# Minibinder design against an Aurantimonadaceae HNH endonuclease

The target is an HNH endonuclease from Aurantimonadaceae.

Target sequence: MARKNRDESWLADEEAERAPPEPCWLCGRPLGKTVDRFHPIPKSRGGKDTVPVHPICRETIDANFTASELVRHAESGTPLTDNETVARFVKWVSGKPADFHSATKTGR

Starting binder sequence: SRFERIKALQKELADLLARELPDLAPKFKMLKGLVNALEDDPSDREYMRDIAEIMEADIESRNGSERARRLIREIKELLQ

Predicted starting complex, target first:
């Protein structure tokens, strides 16, 4: 194939190739059809930025961190995977489809 | 079946942790939800064992009641 300016074209016959999909901020897997926006510094604590996450990853963060803990992680620059439960979750979910566990909500 | 016994133990432990160790209830609720969503994937049992071990250590470090410790230990044994 003549040079494909689109790098490898691993986006073959899927959809419109767009810029490579942003990975989930927590687990690093490609995002699926359903994406939640997460504030690493909670909005109630002045956070303005959001990052994309899978819905199941968002649920996992919500189950394991208080707002104060999230602020501490952001201020110290430490990943949420320093939490052992979250680290085990990220390892496990790495083998799951991008829309794992969230498909029922978006089955619209 | 083994999964039905695990689900029953998890319900009992969830109720107990909500009263005794509310800091742990969200983590345990997450584990319970994932067990209920499992699809007979071999890696899912390994994950459940890993999380159950973390929960057992969390219960122990917080001086959880003997009943909480027995419930999580039974869940771990059924996941062997």
């Amino acid at each position: 194939m003549a040079r494909k300016n689109r790098d490898e074209s691993w986006l073959a016959d899927e959809e419109a190739e767009r810029a490579p999909p942003e990975p989930c901020w927590l687990c690093g897997r490609p995002l699926g059809k359903t994406v939640d926006r997460f504030h690493p510094i909670p909005k109630s604590r002045g956070g303005k930025d959001t990052v994309p996450v899978h819905p199941i990853c968002r649920e996992t963060i919500d189950a394991n961190f208080t707002a104060s803990e999230l602020v501490r992680h952001a201020e110290s620059g430490t990943p949420l995977t320093d939490n052992e439960t979250v680290a085990r979750f990220v390892k496990w979910v790495s083998g799951k489809p991008a829309d794992f566990h969230s498909a029922t909500k978006t089955g619209r | 079946s083994r999964f039905e016994r695990i689900k029953a133990l998890q319900k009992e432990l969830a109720d107990l942790l909500a009263r005794e160790l509310p800091d742990l209830a969200p983590k345990f609720k997450m584990l319970k939800g994932l067990v209920n969503a499992l699809e007979d994937d071999p890696s899912d049992r390994e994950y459940m064992r890993d999380i159950a071990e973390i929960m057992e250590a969390d219960i122990e470090s917080r001086n959880g009641s003997e009943r909480a410790r027995r419930l999580i230990r039974e869940i771990k044994e059924l996941l062997q």

All structures and effects on binding described here are computed predictions, not measurements.

1. A37S, in helix 2 of the binder, gives a predicted gain. The alanine only grazes target H101, whereas the serine forms a hydrogen bond to the backbone of target A103. A small hydroxyl plausibly suits this loop of the target, where backbone groups are available as partners. Binder I54 also comes to rest against target T85. The candidate becomes the parent sequence, on which the next mutation is made.

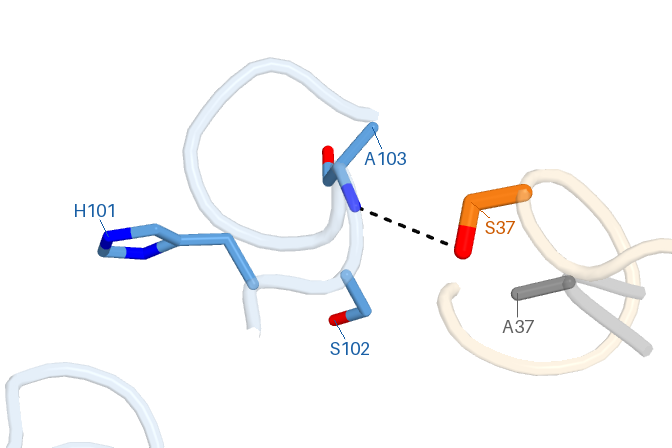
A37S, with the old side chain in gray, the new one in orange, and target H101, S102 and A103 in blue. Here and below, any dashes link polar atoms that lie close in one sampled model; some don't hold up in repeat predictions, and the text doesn't count them.

2. D44Y, in helix 3, is expected to reduce affinity sharply. The aspartate makes a hydrogen bond to target W92 and a salt bridge with target K96. With tyrosine, the binder cannot be placed reliably, so its new contacts are unknown. A bulky, neutral ring is presumably a poor substitute for a compact carboxylate here. The parent sequence keeps D44.

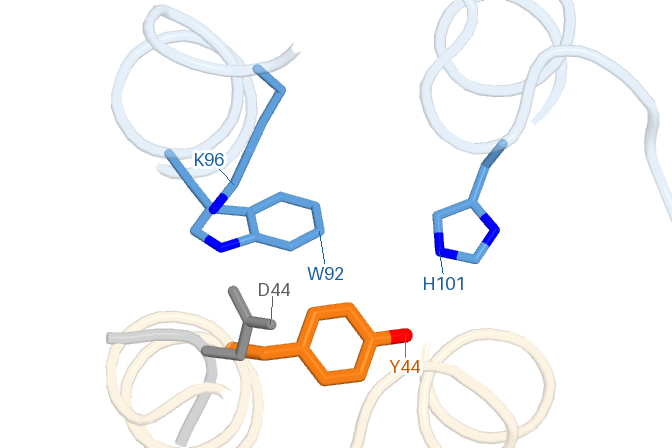
D44Y, shown with target W92, K96 and H101.

3. D50Y, also in helix 3, brings a large predicted gain. The tyrosine gives up the aspartate's salt bridge with target R88, but still lies against that arginine and reaches target K91 with a hydrogen bond. Elsewhere, binder L34 gains contact with target F89, and binder I54 leaves target E84. In this setting, the ring's surface and reach may more than repay the lost charge pair. The mutation is carried forward.

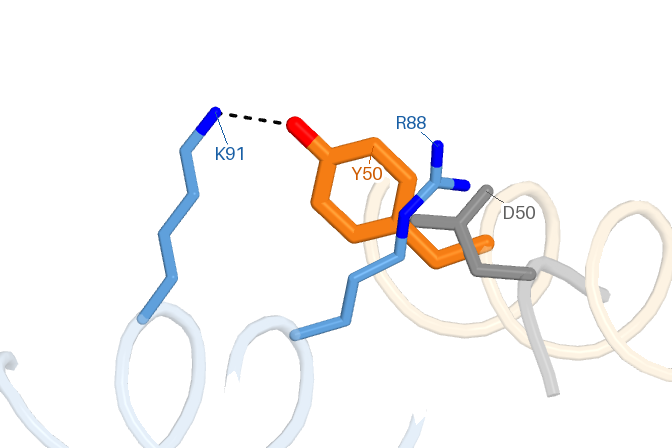
D50Y beside target R88 and K91.

4. With L38N, in the loop after helix 2, the candidate is far less likely to bind, by the model. The leucine rests against target W92, while the asparagine variant yields no dependable bound structure. The likely cost is the loss of a nonpolar partner for the tryptophan ring, a role that a short, polar amide fills poorly. L38 stays.

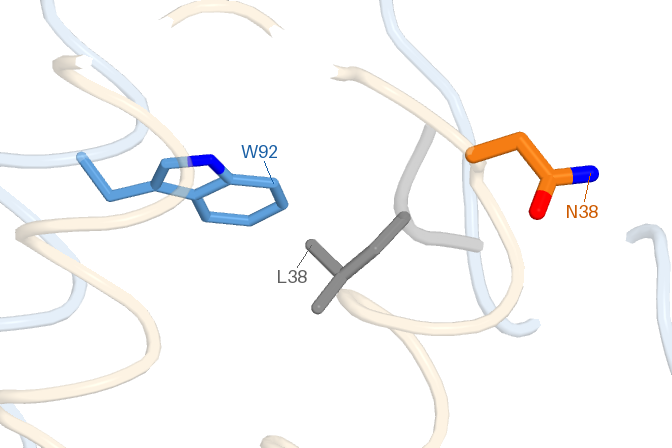
L38N near target W92, with the variant superimposed on the earlier design's pose.

5. K27M, in helix 2, produces a large predicted loss. The lysine lies against target T85 and hydrogen-bonds to it, and its backbone forms a hydrogen bond with the backbone of target A63. Methionine merely touches A63, and binder L34 loses its contact with target F89. Methionine has much of lysine's length but lacks its charged amine, which suggests that the polar tip matters. The mutation is dropped.

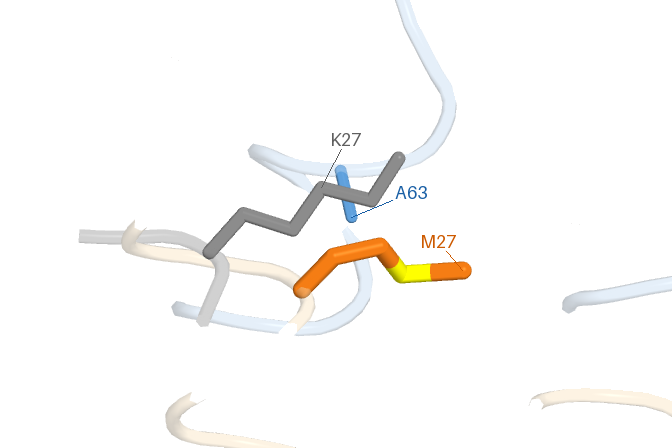
K27M near target A63, with the old binder superimposed on the new pose.

6. L34H, in helix 2, is expected to enhance affinity. The leucine contacts target I56, F89 and W92; the histidine lets go of I56 but stays against the aromatic residues. A salt bridge also appears between binder E46 and target K91. The flat imidazole may sit well among the target's rings, though the benefit could also come through the new charge pair. H34 enters the parent sequence.

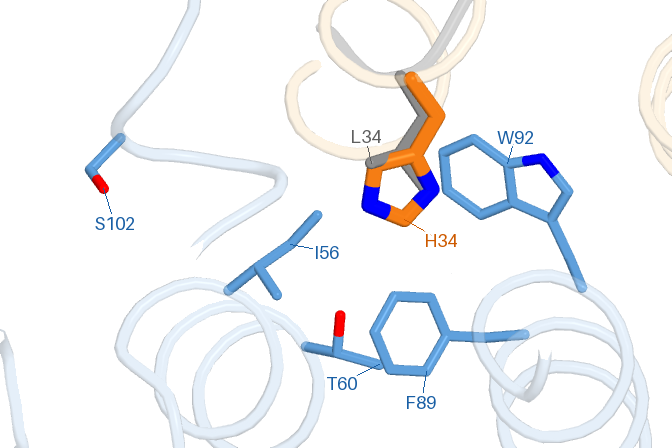
L34H among target I56, T60, F89, W92 and S102.

7. Y50D, which restores the starting residue in helix 3, gives a predicted gain. In the current parent sequence, the tyrosine leans on target R88 but no longer has its hydrogen bond to target K91, which now pairs with binder E46. Aspartate keeps the contact with R88 and adds a salt bridge to it. The preference at position 50 thus seems to depend on context: once H34 is present, tyrosine may have lost the interaction that favored it. D50 is carried forward.

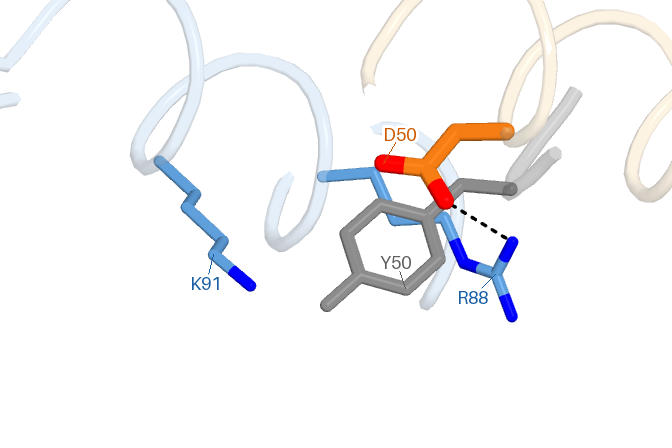
Y50D beside target R88 and K91.

8. A large predicted loss follows from Y47F in helix 3. Both rings sit against target R88, F89 and W92, so the contacts at this position do not explain the result. Farther away, binder P26 leaves target A63, binder E53 loses a salt bridge with target R88, and binder I54 picks up target E84. The tyrosine hydroxyl may help set how the binder is seated, but that is an inference. Y47 is retained.

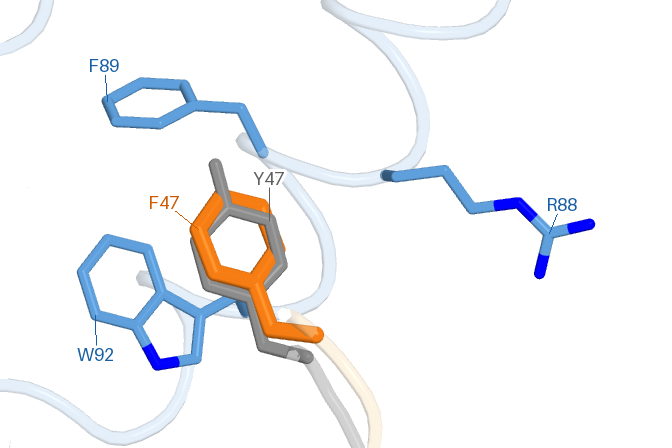
Y47F, shown with target R88, F89 and W92.

9. N36M, in helix 2, leaves predicted affinity about the same. The asparagine only brushes target loop residues A103, T104 and K105, and the methionine finds no lasting partner. A longer, nonpolar side chain seems to have nothing to settle into at this edge of the interface. The parent sequence is unchanged.

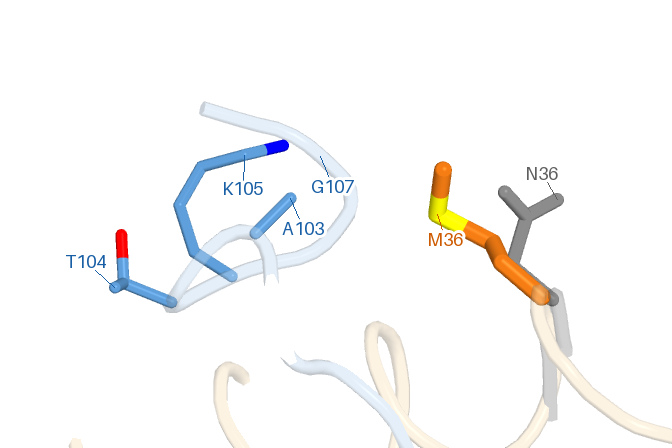
N36M near target A103, T104, K105 and G107.

10. D44V, in helix 3, makes the candidate much less likely to bind, by the model. Valine touches target W92 but can make neither the aspartate's hydrogen bond to it nor the salt bridge with target K96. The binder shifts: its D41 takes over the pairing with K96, and its H34 moves from target F89 to a hydrogen bond with target S102. Binder L38 and E46 lose target W92 and K91, respectively. Together with D44Y, this suggests that the carboxylate holds the binder in register. D44 stays.

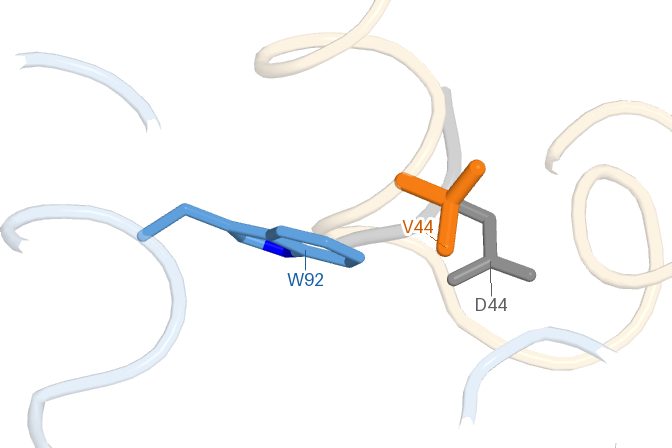
D44V near target W92, with the old binder superimposed on the new pose.

11. M30F, in helix 2, is expected to reduce affinity. The methionine lies against target T60 and A63, and the phenylalanine extends that footprint to target N64 and T85. Wider contact need not mean a better fit: a rigid ring may suit this partly polar patch less well than a slender, flexible chain. The candidate is set aside.

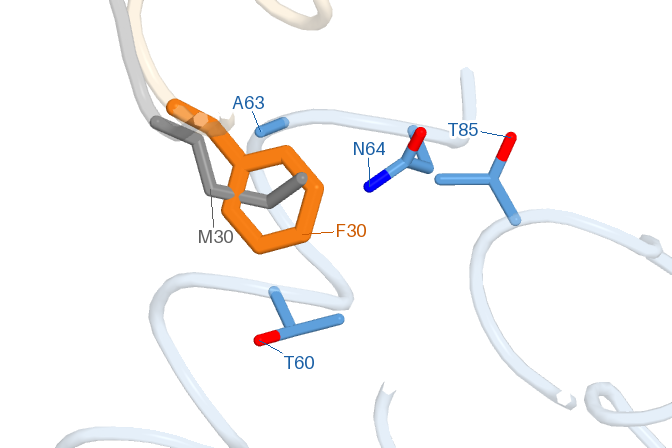
M30F among target T60, A63, N64 and T85.

12. N36D, in helix 2, makes no appreciable difference to predicted binding. The asparagine's glancing contact with target A103, T104 and K105 gives way to an aspartate with no consistent partner. Although K105 is nearby, no stable salt bridge forms, perhaps because both charges remain well solvated. The parent sequence keeps N36.

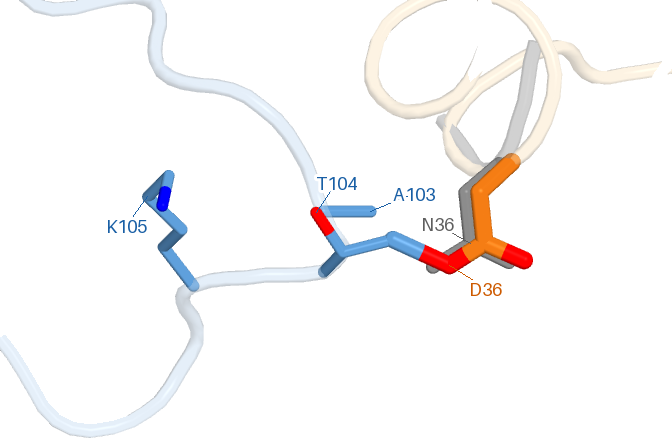
N36D near target A103, T104 and K105.

13. H34R, in helix 2, results in a large predicted loss. The histidine sits against target F89 and W92; the arginine keeps F89, touches target I56 and hydrogen-bonds to target T60, but leaves W92. The salt bridges from binder E46 to target K91 and from binder E53 to target R88 disappear, and binder I54 trades target T85 for E84. A long, charged side chain may disturb a site that accommodates the more compact leucine and histidine. H34 is retained.

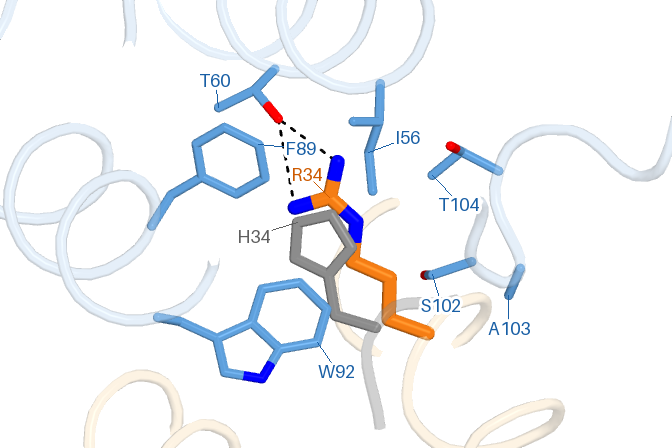
H34R, shown with target I56, T60, F89, W92, S102, A103 and T104.

14. With N36S, in helix 2, the candidate is about as likely to bind as the parent sequence, by the model. The asparagine skims target A103, T104 and K105, while the shorter serine makes no persistent contact. Since nonpolar, acidic and small polar replacements all behave alike, this position appears to contribute little. The mutation is not carried forward.

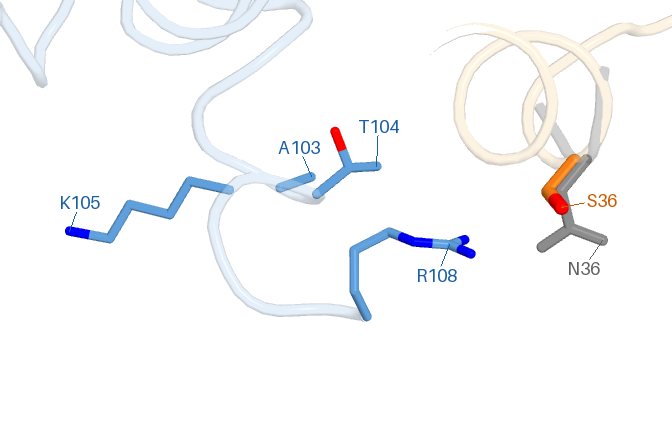
N36S near target A103, T104, K105 and R108.

15. D50E, in helix 3, is predicted to be roughly neutral. Like the aspartate, the glutamate lies against target R88, but its salt bridge goes to target K91 instead. The longer acid appears to exchange one basic partner for another of similar value. D50 remains in the parent sequence.

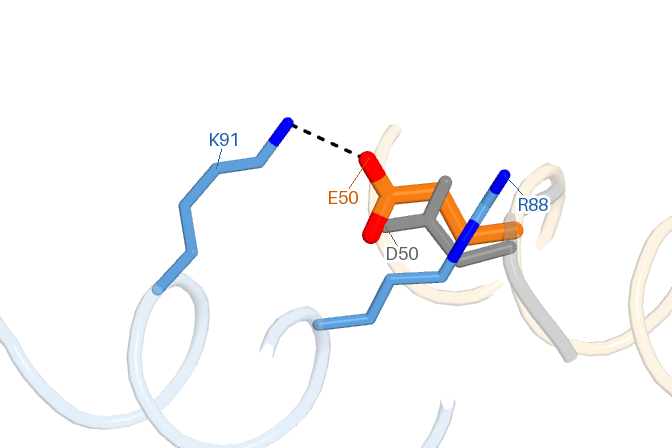
D50E beside target R88 and K91.

16. D50Q, at the same helix 3 position, is expected to reduce affinity greatly. Glutamine stays against target R88, with a hydrogen bond in place of the salt bridge. Binder E46 and E53 lose their salt bridges too, and binder L38 parts from target W92. New contacts from binder S37, I51 and I54, to the target's A103 backbone, T85 and E84 respectively, do not compensate. The contrast with similarly sized glutamate points to a need for negative charge in this parent sequence, although neutral tyrosine is favored when position 34 is leucine. The mutation is dropped.

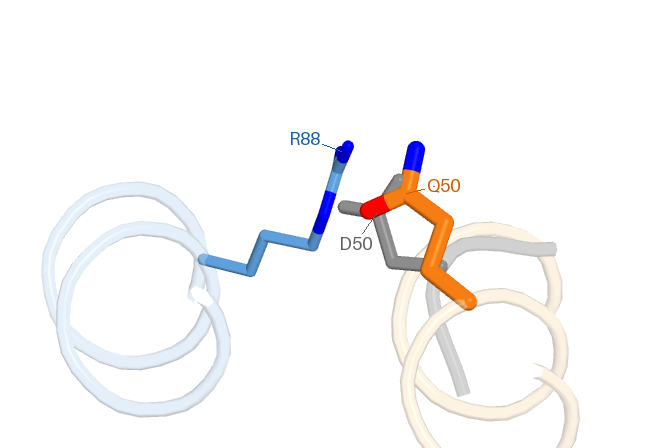
D50Q beside target R88.

17. Predicted affinity holds about level with M30Q in helix 2. Glutamine preserves the methionine's contacts with target T60 and A63 and adds a hydrogen bond to T60. That bond may only repay the cost of taking an amide out of water. Set beside M30F, the result suggests that shape and flexibility matter more here than polarity. M30 stays.

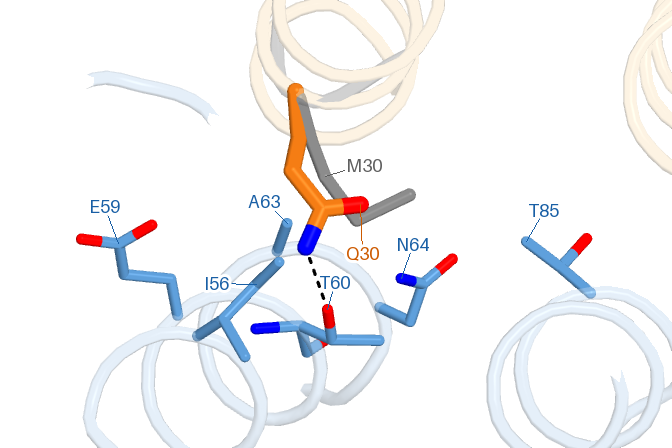
M30Q among target I56, E59, T60, A63, N64 and T85.

18. G33A, in helix 2, yields neither a clear predicted gain nor a clear loss. The glycine just reaches target S102, and the alanine makes similarly faint contact with target S102 and A103. Binder K27 regains a backbone hydrogen bond with target A63 that the current parent sequence lacks. There seems to be room for a methyl group, but little for it to bury. The parent sequence keeps G33.

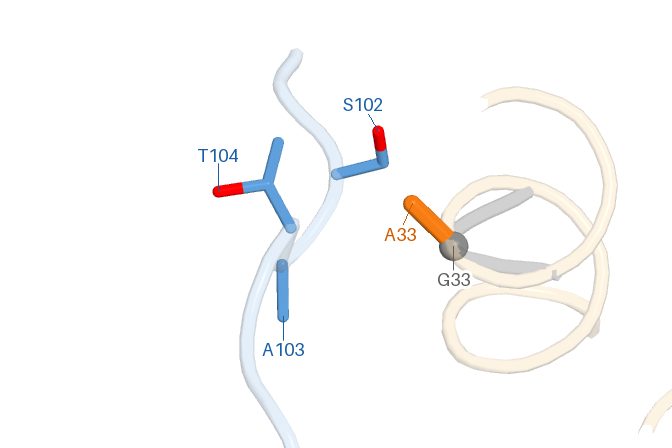
G33A near target S102, A103 and T104.

The best design overall is candidate 7, which is far more likely to bind than the starting sequence, by the model. It carries L34H and A37S, with position 50 back at its original aspartate.

Final binder sequence: SRFERIKALQKELADLLARELPDLAPKFKMLKGHVNSLEDDPSDREYMRDIAEIMEADIESRNGSERARRLIREIKELLQ

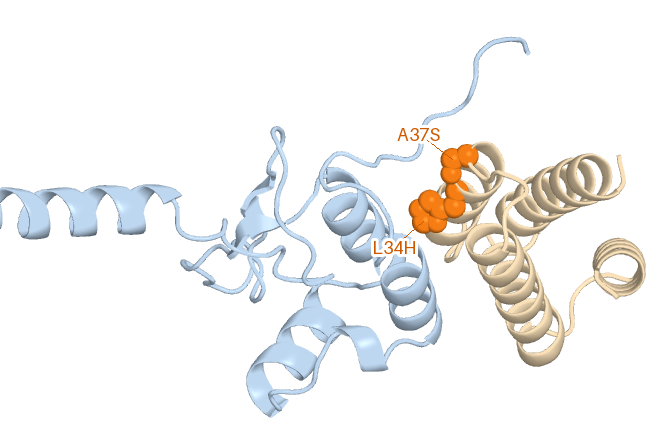
The whole final complex, with the target in pale blue, the binder in pale orange, and the side chains changed by L34H and A37S as orange spheres.

Against this target, the predictions favor a binder that covers the aromatic patch at target F89 and W92 and pairs acids with the basic residues around it. Binder H34, L38 and Y47 provide the cover, calling for a compact ring at 34, a nonpolar side chain at 38, and tyrosine with its hydroxyl at 47. Binder D44 ties target W92 to K96, binder E46 pairs with target K91, and binder D50 and E53 pair with target R88. With H34 present, either acid serves at position 50.

Nearby, the predictions favor lysine at binder position 27, which joins binder I54 against target T85, and a flexible methionine or glutamine at 30, facing target T60 and A63. Serine is preferred to alanine at binder position 37, although in the final structure it rests against target S102 rather than bonding to A103. Binder position 36 tolerates every replacement tried, and 33 accepts alanine. The binder changes to avoid, by the model, are tyrosine or valine at 44, glutamine at 50, phenylalanine at 30 or 47, arginine at 34, asparagine at 38 and methionine at 27.